Scientist: The target is a RelE/ParE family toxin from a type II toxin-antitoxin system of Flexithrix dorotheae, and the binder is a nanobody.

Target sequence: MELYQVIFSHKAFEDVQEAVEWYEEQKQGLGIEFTLKLEEAKVLLESNPELYRKVEAEIRKMSLKKFPYALFYEIDEPAREVGIIAVLHHKRGPEVFKKRLKLE

Starting nanobody: EVQLVESGGGLVQAGGSLRLSCAASGSFDGVLLMRWYRQAPGKQRELVASITGGGRTRYVDSVKGRFTISRDNAENTLYLQMNSLKPEDTAVYYCWDLRLDNDIYEYWGQGTQVTVSS

Structure prediction before any mutation:
């Protein structure tokens, strides 16, 4: 069984930094808990990225456990890669990741 | 792989100051959170101070006003300035780094001894 390589875009990485900073401001250690849930999600995407439904064109959405955030990603089957394009609080509208797609 | 190396520990009299350094073998661009921990003989390792990727700092109550965590992204070095040292600050101090580089990685330094004599 060959795993997919999960890759965070620069903007998705910035999303993670912002989330960790915000949760650490709320309570020491919450940012670390966020990264643990993010890692759990990443592991699932490495093996079964097709499990989650498309929400816009080829973009799929996976909600994190415990935190009101979701990973938005696309699959590159020829490359066996999963590109994380955004990691957003569920109250952020889909317009954020749509702008990222159009600019790319 | 990132390596963290602490330095600046030593023996100091109560009321004195020390500055600990933690040199990283890699850039801080991927850093999510950095911390200093310490472990006194016979005790559990405890948090001392934290700094986020955005530069926000937090301290445990026992060191507030005496210790300052900072970092220099150009030199890939984390610092802990320790002033007004007390014998209770005697411990091995550890640097810790949490970062995202395709995976979430946690790195520890090997520690530097701080001994505060009365």
């Amino acid at each position: 069984m060959e795993l997919y390589q999960v890759i965070f875009s620069h903007k998705a990485f910035e999303d993670v930094q912002e989330a960790v900073e915000w949760y650490e401001e709320q309570k020491q250690g919450l940012g670390i808990e966020f990264t643990l849930k993010l890692e759990e999600a990443k592991v699932l995407l490495e093996s079964n990225p097709e499990l989650y439904r498309k929400v816009e064109a080829e973009i799929r959405k996976m909600s994190l456990k415990k935190f009101p955030y979701a990973l938005f990603y696309e699959i590159d089957e020829p490359a066996r890669e999963v590109g994380i394009i955004a990691v957003l609080h569920h109250k952020r509208g889909p317009e954020v990741f749509k702008k990222r797609l159009k600019l790319e | 792989e990132v390596q963290l190396v602490e330095s600046g520990g030593g023996l100091v009299q109560a009321g004195g100051s020390l500055r600990l350094s933690c040199a990283a073998s890699g850039s801080f661009d991927g850093v999510l959170l950095m911390r200093w921990y310490r472990q006194a003989p016979g005790k559990q390792r405890e948090l001392v101070a934290s700094i986020t990727g955005g530069g926000r700092t937090r301290y445990v109550d026992s060191v507030k006003g005496r210790f300052t965590i900072s970092r220099d992204n150009a030199e890939n070095t984390l610092y802990l300035q320790m002033n007004s040292l007390k014998p209770e600050d005697t411990a091995v101090y550890y640097c810790w780094d949490l970062r995202l580089d395709n995976d979430i990685y946690e790195y520890w330094g090997q520690g530097t001894q701080v001994t505060v004599s009365s």

How does this design sit?

Colleague: Numbering each chain sequentially, CDR1 lies against the target's helical residues Val16, Gln17, Val20, Glu24 and Ile32. CDR2 meets the target's Glu21, Glu24, Glu25 and Gln28, while CDR3 reaches its Phe8, Phe13, Thr35 and Lys42. Every structure and binding outcome here is a prediction, with nothing measured.

Scientist: The first trial changes the binder's isoleucine 104 to valine. Ile104, in CDR3, rests on the target's Thr35. What happens?

Colleague: Affinity is expected to stay about the same, so the starting design remains the template, our running best. Val104 keeps Thr35 and adds packing and a backbone hydrogen bond with the target's Glu39, to no apparent benefit.

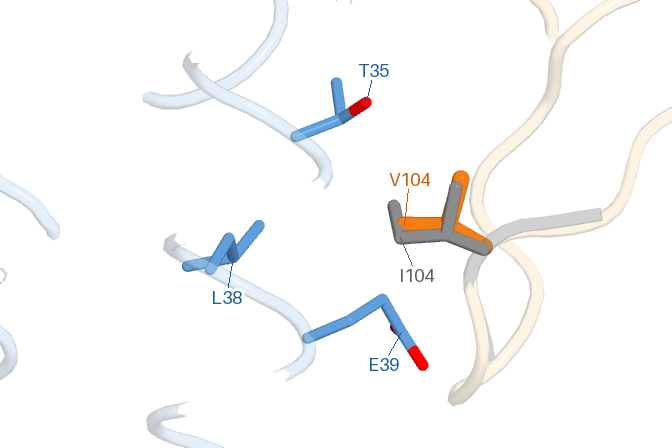
Isoleucine 104 to valine beside Thr35, Leu38 and Glu39, with the old side chain gray, the new one orange and target residues blue. Here and below, any dashes link polar atoms that lie close in one sampled model; the discussion ignores those that don't recur across predictions.

Scientist: What about asparagine 102 to phenylalanine? This CDR3 residue only grazes the target's Val6, Ile7, Phe8 and Lys42.

Colleague: That swap is expected to reduce affinity sharply. No reliable binding arrangement emerges, perhaps because a rigid ring fits poorly beside the target's strand.

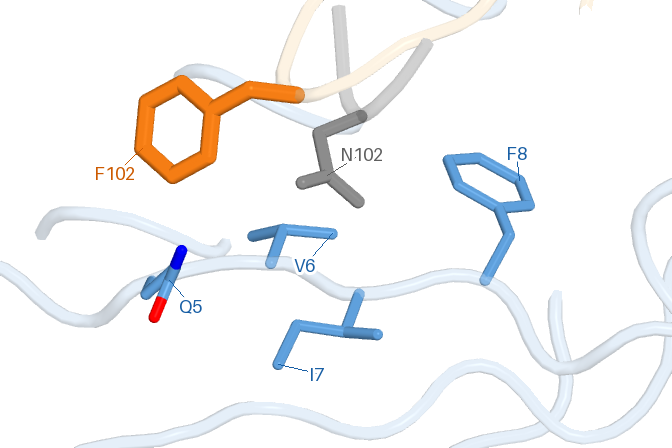
Asparagine 102 to phenylalanine near the target's Val6, Ile7 and Phe8.

Scientist: In CDR1, Leu33 packs against the target's Glu24 and Ile32. Suppose we change leucine 33 to arginine.

Colleague: A large drop in affinity is expected, and the binder's placement becomes uncertain. Arginine could in principle pair with Glu24, but the spot beside Ile32 probably needs a nonpolar side chain.

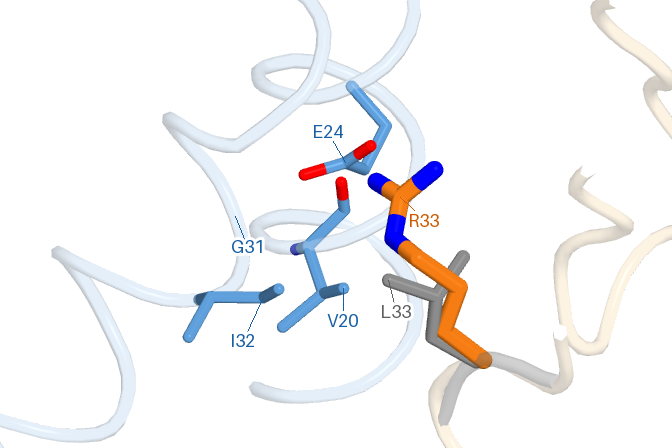
Leucine 33 to arginine, laid onto the earlier design's pose, near the target's Glu24 and Ile32.

Scientist: And arginine 35 to tyrosine? Arg35, also in CDR1, lightly brushes the target's Glu24, Gln28, Gly29 and Ile32.

Colleague: It is expected to reduce affinity greatly, leaving no dependable model of the complex. Such light contacts explain little, though a positive charge near Glu24 may matter.

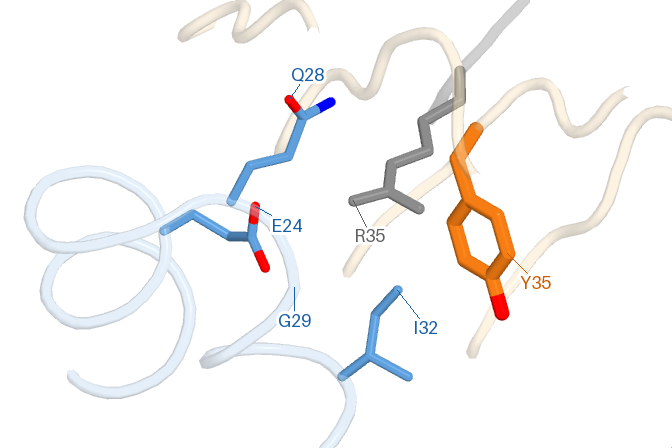
Arginine 35 to tyrosine beside the target's Glu24, Gln28, Gly29 and Ile32.

Scientist: Now take glycine 30 to serine, threonine 52 to isoleucine and aspartate 103 to tyrosine together. Gly30 in CDR1 skims the target's Phe13, and Thr52 in CDR2 hydrogen-bonds to its Glu21 and packs on Glu24. Asp103 in CDR3 forms a salt bridge with the target's Lys42, close to the like-charged Glu46.

Colleague: Expected affinity falls steeply, and the pose is unresolved. Isoleucine cannot make threonine's hydrogen bond, and tyrosine cannot form the salt bridge, but no single swap can be blamed.

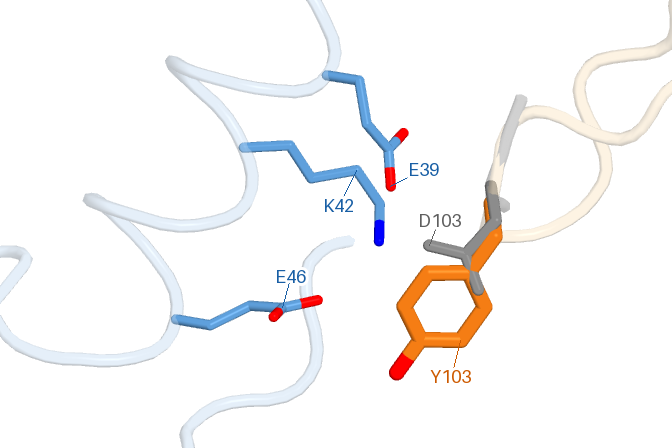
Aspartate 103 to tyrosine near the target's Glu39, Lys42 and Glu46.

Scientist: How about leucine 32 to lysine, glycine 54 to proline and arginine 56 to aspartate? Leu32 in CDR1 covers the target's Val16, Gln17 and Val20. In CDR2, Gly54's backbone hydrogen-bonds to the target's Glu21, and Arg56 lies along Glu21 and Glu25, pairing with the latter's charge.

Colleague: Together they are expected to reduce affinity severely, with no convincing docking. Each is a plausible cause: lysine brings charge to a nonpolar patch, proline lacks a backbone amide hydrogen, and aspartate faces glutamates.

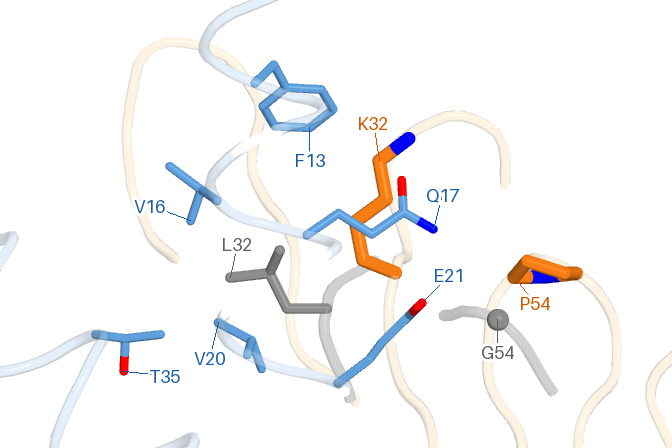
Leucine 32 to lysine and glycine 54 to proline near the target's Val16, Gln17, Val20 and Glu21.

Scientist: CDR3's Leu100 nestles among the target's Phe8, Phe13 and Val16. What does leucine 100 to tyrosine do?

Colleague: Much lower affinity is expected. The binder finds no settled position, suggesting that this hydrophobic pocket cannot accommodate a larger ring with a polar tip.

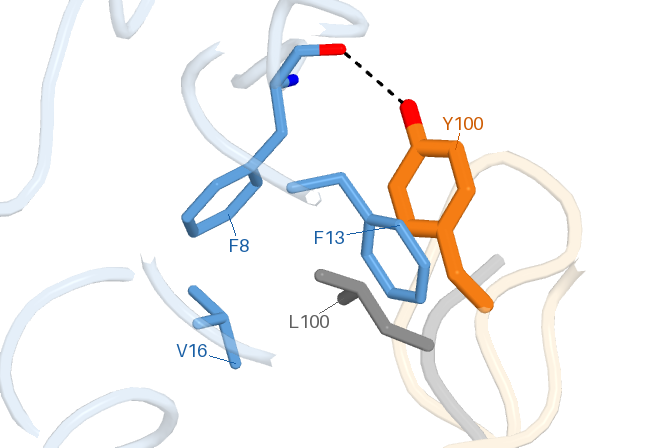
Leucine 100 to tyrosine beside the target's Phe8, Phe13 and Val16.

Scientist: Consider serine 50 to leucine, leucine 100 to alanine and isoleucine 104 to phenylalanine. Ser50 in CDR2 hydrogen-bonds to the target's Gln28, Leu100 occupies that pocket, and Ile104 leans on the target's Thr35.

Colleague: The set is expected to reduce affinity substantially and yields no trustworthy pose. An underfilled pocket or the missing serine hydroxyl could be responsible, but the effects cannot be separated.

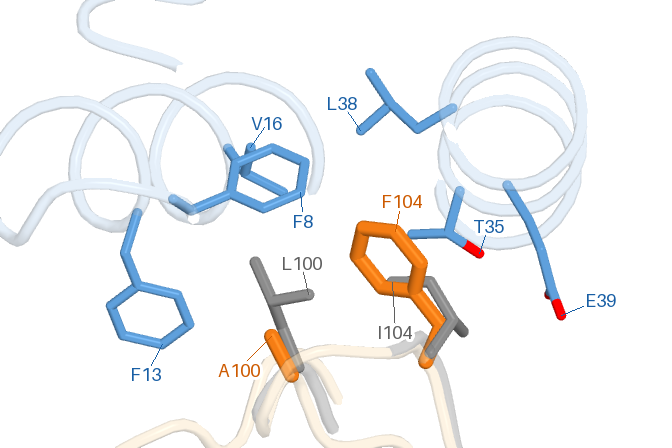
Isoleucine 104 to phenylalanine and leucine 100 to alanine near the target's Phe8, Phe13, Val16 and Thr35.

Scientist: What of glycine 30 to asparagine, aspartate 103 to serine and isoleucine 104 to valine? The old residues respectively graze the target's Phe13, pair with its Lys42 near Glu46, and pack on its Thr35.

Colleague: These are expected to enhance affinity greatly, and all three enter the template. Asn30 still only grazes Phe13, Ser103 hydrogen-bonds to Lys42, and Val104 keeps Thr35 while its backbone bonds to the target's Glu39. The binder's Asn102 now packs on the target's Ile7 and hydrogen-bonds to the Phe8 backbone. Removing a negative charge near Glu46 may help CDR3 settle. Valine alone made little difference, so the gain probably involves the other swaps or the combination.

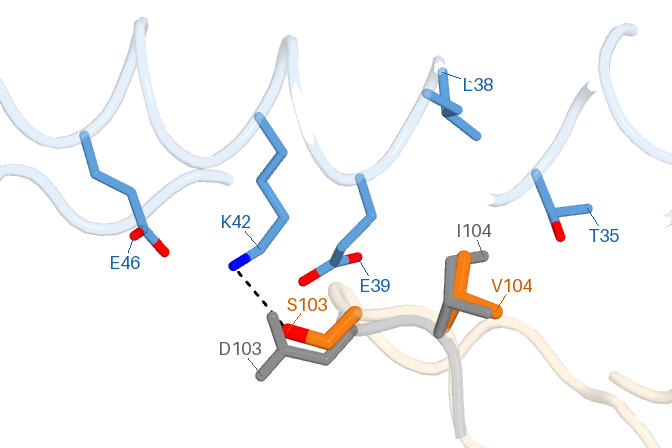
Isoleucine 104 to valine and aspartate 103 to serine near the target's Thr35, Glu39, Lys42 and Glu46.

Scientist: On that template, what about aspartate 29 to serine? This CDR1 residue has only a glancing contact with the target's Phe13.

Colleague: No real change in affinity is expected, and the template stands. Ser29 is just as peripheral, so the position probably contributes little.

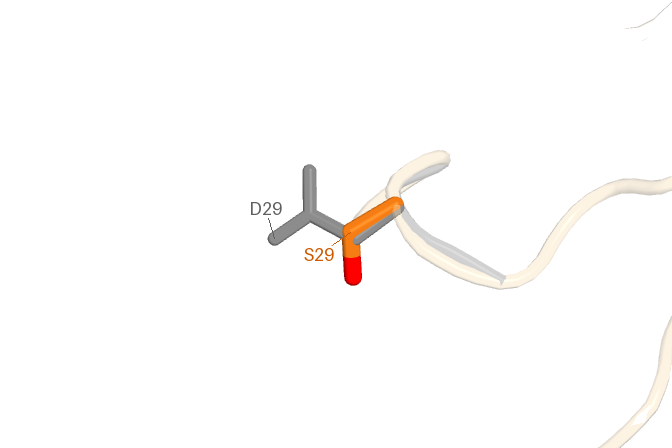
Aspartate 29 to serine, with no target residue close enough to be drawn.

Scientist: Next come arginine 56 to serine, asparagine 102 to leucine and valine 104 to phenylalanine. Here Arg56 forms salt bridges with the target's Glu21 and Glu25, Asn102 holds its Ile7 and Phe8 backbone, and Val104 meets its Thr35 and Glu39.

Colleague: Expected affinity is roughly unchanged, so none is kept. Ser56 hydrogen-bonds to both glutamates, Leu102 hardly reaches the strand, and Phe104 extends to the target's Phe8, Val16 and Leu38. The binder's Leu32 loses the target's Val20, and Leu100 loses Val16. The ring's added packing may offset these losses.

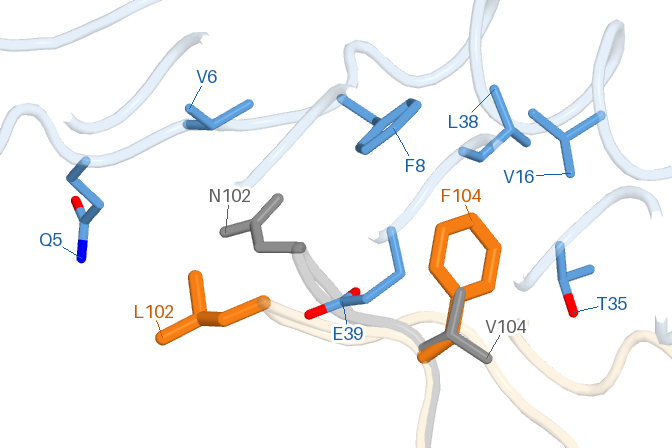
Valine 104 to phenylalanine and asparagine 102 to leucine near the target's Val6, Phe8, Val16 and Leu38.

Scientist: And threonine 52 to serine, glycine 54 to tyrosine and asparagine 102 to valine? Thr52 packs on the target's Glu21 and Glu24, Gly54's backbone bonds to Glu21, and Asn102 lies along the target's strand.

Colleague: This trial is expected to reduce affinity markedly. Ser52 hydrogen-bonds to Glu21, and Tyr54 packs on the target's Gln17, Glu18 and Glu21 without the backbone bond. Val102 loses hold of the strand, and the binder's Leu32 leaves the target's Val20. Ser103 gains a hydrogen bond to the target's Glu39, but the losses apparently dominate.

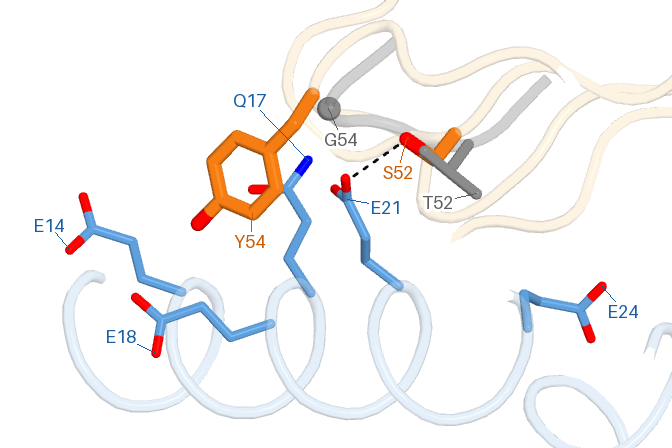
Glycine 54 to tyrosine and threonine 52 to serine near the target's Gln17, Glu18, Glu21 and Glu24.

Scientist: Within CDR3, take leucine 98 to phenylalanine, asparagine 102 to glycine and serine 103 to arginine. Leu98 touches the target's Thr35, Asn102 its Ile7 and Phe8, and Ser103 its Lys42.

Colleague: A major loss of affinity is expected. Phe98 adds the target's Ile32, Gly102's backbone bonds to Lys42, and Arg103 pairs with the target's Glu39. The strand contacts disappear, though, and the binder's Leu32 trades the target's Val20 for Thr35. The new contacts may come at the price of a poorer overall fit.

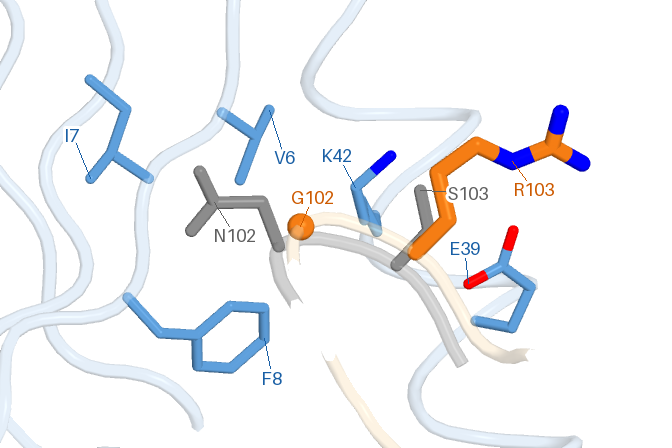
Asparagine 102 to glycine and serine 103 to arginine near the target's Ile7, Phe8, Glu39 and Lys42.

Scientist: How does arginine 35 to tyrosine fare on this template? Arg35 still sits loosely by the target's Glu24, Gln28, Gly29 and Ile32.

Colleague: Again it is expected to reduce affinity heavily, with no credible pose. Arginine's charge or flexibility seems to matter more than its contacts suggest.

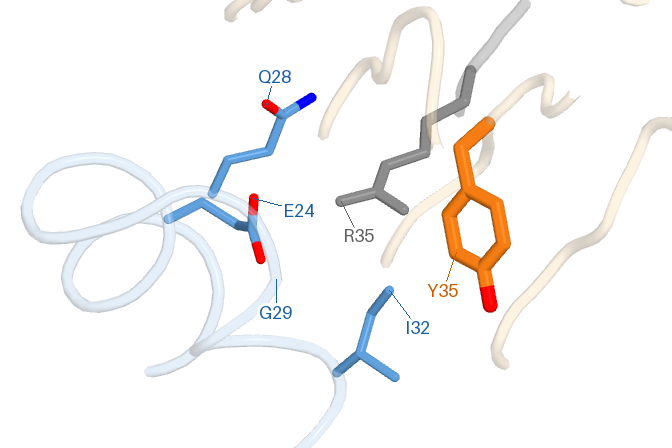
Arginine 35 to tyrosine with the target's Glu24, Gln28, Gly29 and Ile32.

Scientist: What about leucine 33 to asparagine, glycine 53 to aspartate and serine 103 to alanine? Leu33 rests on the target's Glu24 and Ile32, Gly53 in CDR2 skims its Gln17, and Ser103 bonds to its Lys42.

Colleague: Affinity is expected to be far lower, and the complex is poorly defined. Lost nonpolar packing, an acid near the target's glutamates and a missing hydrogen bond could each contribute.

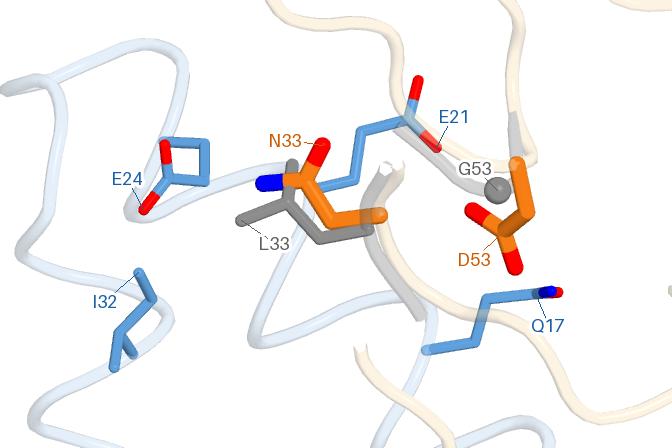
Leucine 33 to asparagine and glycine 53 to aspartate, laid onto the earlier design's pose, near the target's Gln17, Glu21, Glu24 and Ile32.

Scientist: Suppose we change leucine 100 to lysine, where Leu100 contacts the target's Phe8, Phe13 and Val16.

Colleague: That is expected to reduce affinity considerably. Lys100 keeps both phenylalanines, exchanges Val16 for the target's Leu38 and forms a salt bridge with its Glu39. Meanwhile the binder's Gly54 loses the target's Glu21, and Asn102 loses Ile7. The charge pair probably cannot make up for leucine's fit.

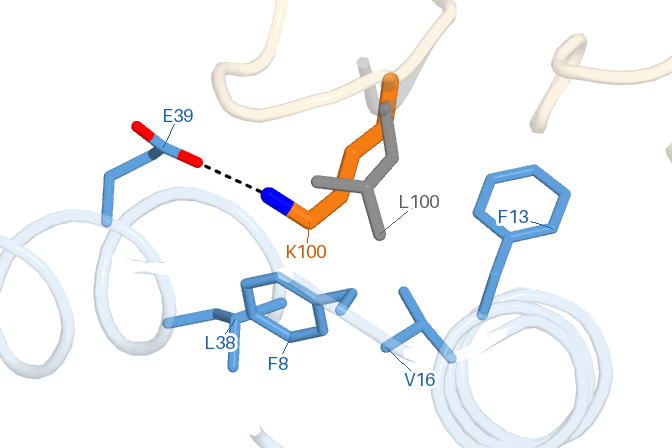
Leucine 100 to lysine among the target's Phe8, Phe13, Val16, Leu38 and Glu39.

Scientist: In CDR2, Arg58 hydrogen-bonds to the backbone of the target's Glu24 and Glu25. What does arginine 58 to methionine do?

Colleague: It is expected to enhance affinity, and Met58 joins the template. It packs on the target's Glu24 and Gln28, while the binder's Thr52 stops packing on Glu24. Methionine may cover the nonpolar parts of those side chains without the cost of stripping water from a charge.

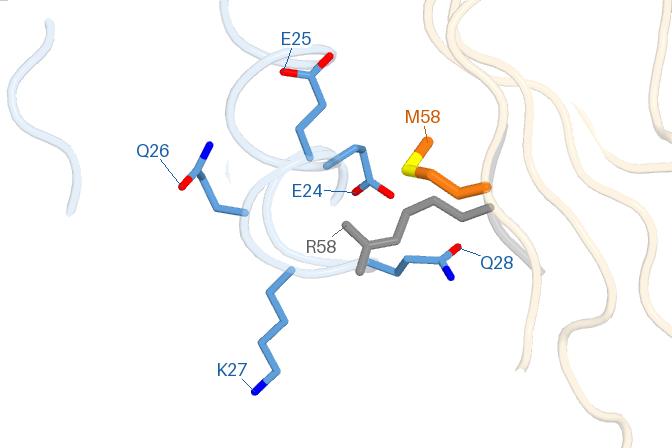
Arginine 58 to methionine beside the target's Glu24, Glu25 and Gln28.

Scientist: With Met58 in place, what about leucine 33 to arginine? Leu33 still lies against the target's Glu24 and Ile32.

Colleague: As before, expected affinity drops sharply and the placement is unreliable. That supports a need for nonpolar packing here.

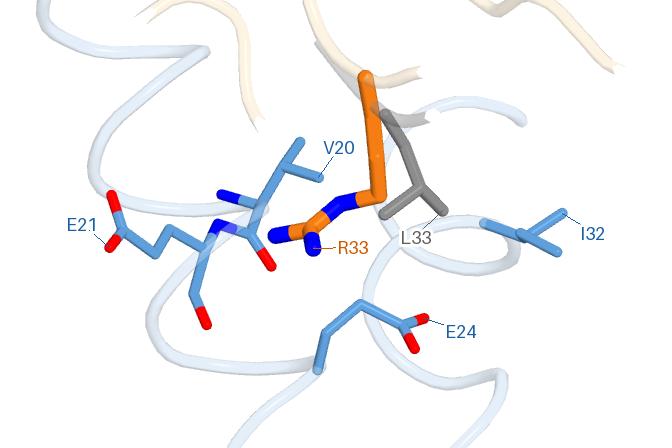
Leucine 33 to arginine near the target's Val20, Glu21, Glu24 and Ile32.

Scientist: And leucine 100 to isoleucine, in the pocket formed by the target's Phe8, Phe13 and Val16?

Colleague: The swap is expected to reduce affinity greatly. Ile100 touches the same residues, and the binder's Asn30 now packs on Phe13. However, its Leu32, Arg56 and Asn102 lose packing on the target's Phe13, Glu21 and Ile7, respectively. Branching closer to the backbone may shift how the binder sits.

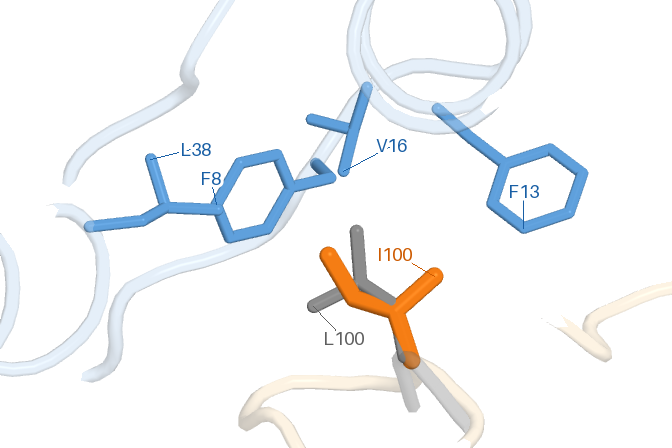
Leucine 100 to isoleucine among the target's Phe8, Phe13, Val16 and Leu38.

Scientist: Which design comes out best overall?

Colleague: The template carrying glycine 30 to asparagine, arginine 58 to methionine, aspartate 103 to serine and isoleucine 104 to valine. Its interface is confidently modelled, and its expected affinity is far above the starting design's.

Final nanobody: EVQLVESGGGLVQAGGSLRLSCAASGSFDNVLLMRWYRQAPGKQRELVASITGGGRTMYVDSVKGRFTISRDNAENTLYLQMNSLKPEDTAVYYCWDLRLDNSVYEYWGQGTQVTVSS

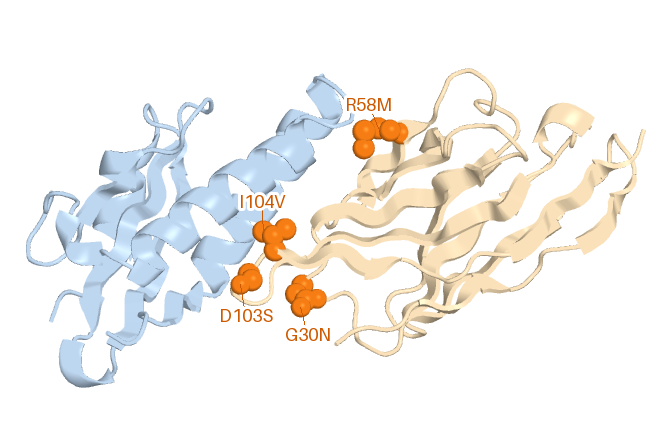
The final complex, with the target pale blue, the binder pale orange and side chains that differ from the start as orange spheres.

Scientist: So what does this target want from a binder?

Colleague: The predictions favor well-fitted hydrophobic side chains: Leu100 in the target's Phe8, Phe13 and Val16 pocket, Leu32 over its Val16 and Val20, and Leu33 and Trp96 against its Ile32.

Along the acidic helix, they favor the binder's Arg35, which pairs with Glu24 in the final model, hydrogen-bond donors at 52, 54 and 56 facing Glu21 and Glu25, and methionine at 58. The binder's Ser50 bonds to the target's Gln28. In CDR3, they favor Asn102 along the target's strand and a small, neutral, polar residue at 103 by its Lys42, though serine's contribution is never isolated. Binder positions 29 and 104 appear more forgiving.

They argue against arginine at 33, aromatic rings at 35 and 102, and possibly new acids in CDR2. At 100, avoid changing either charge or shape, since even isoleucine is expected to reduce affinity greatly.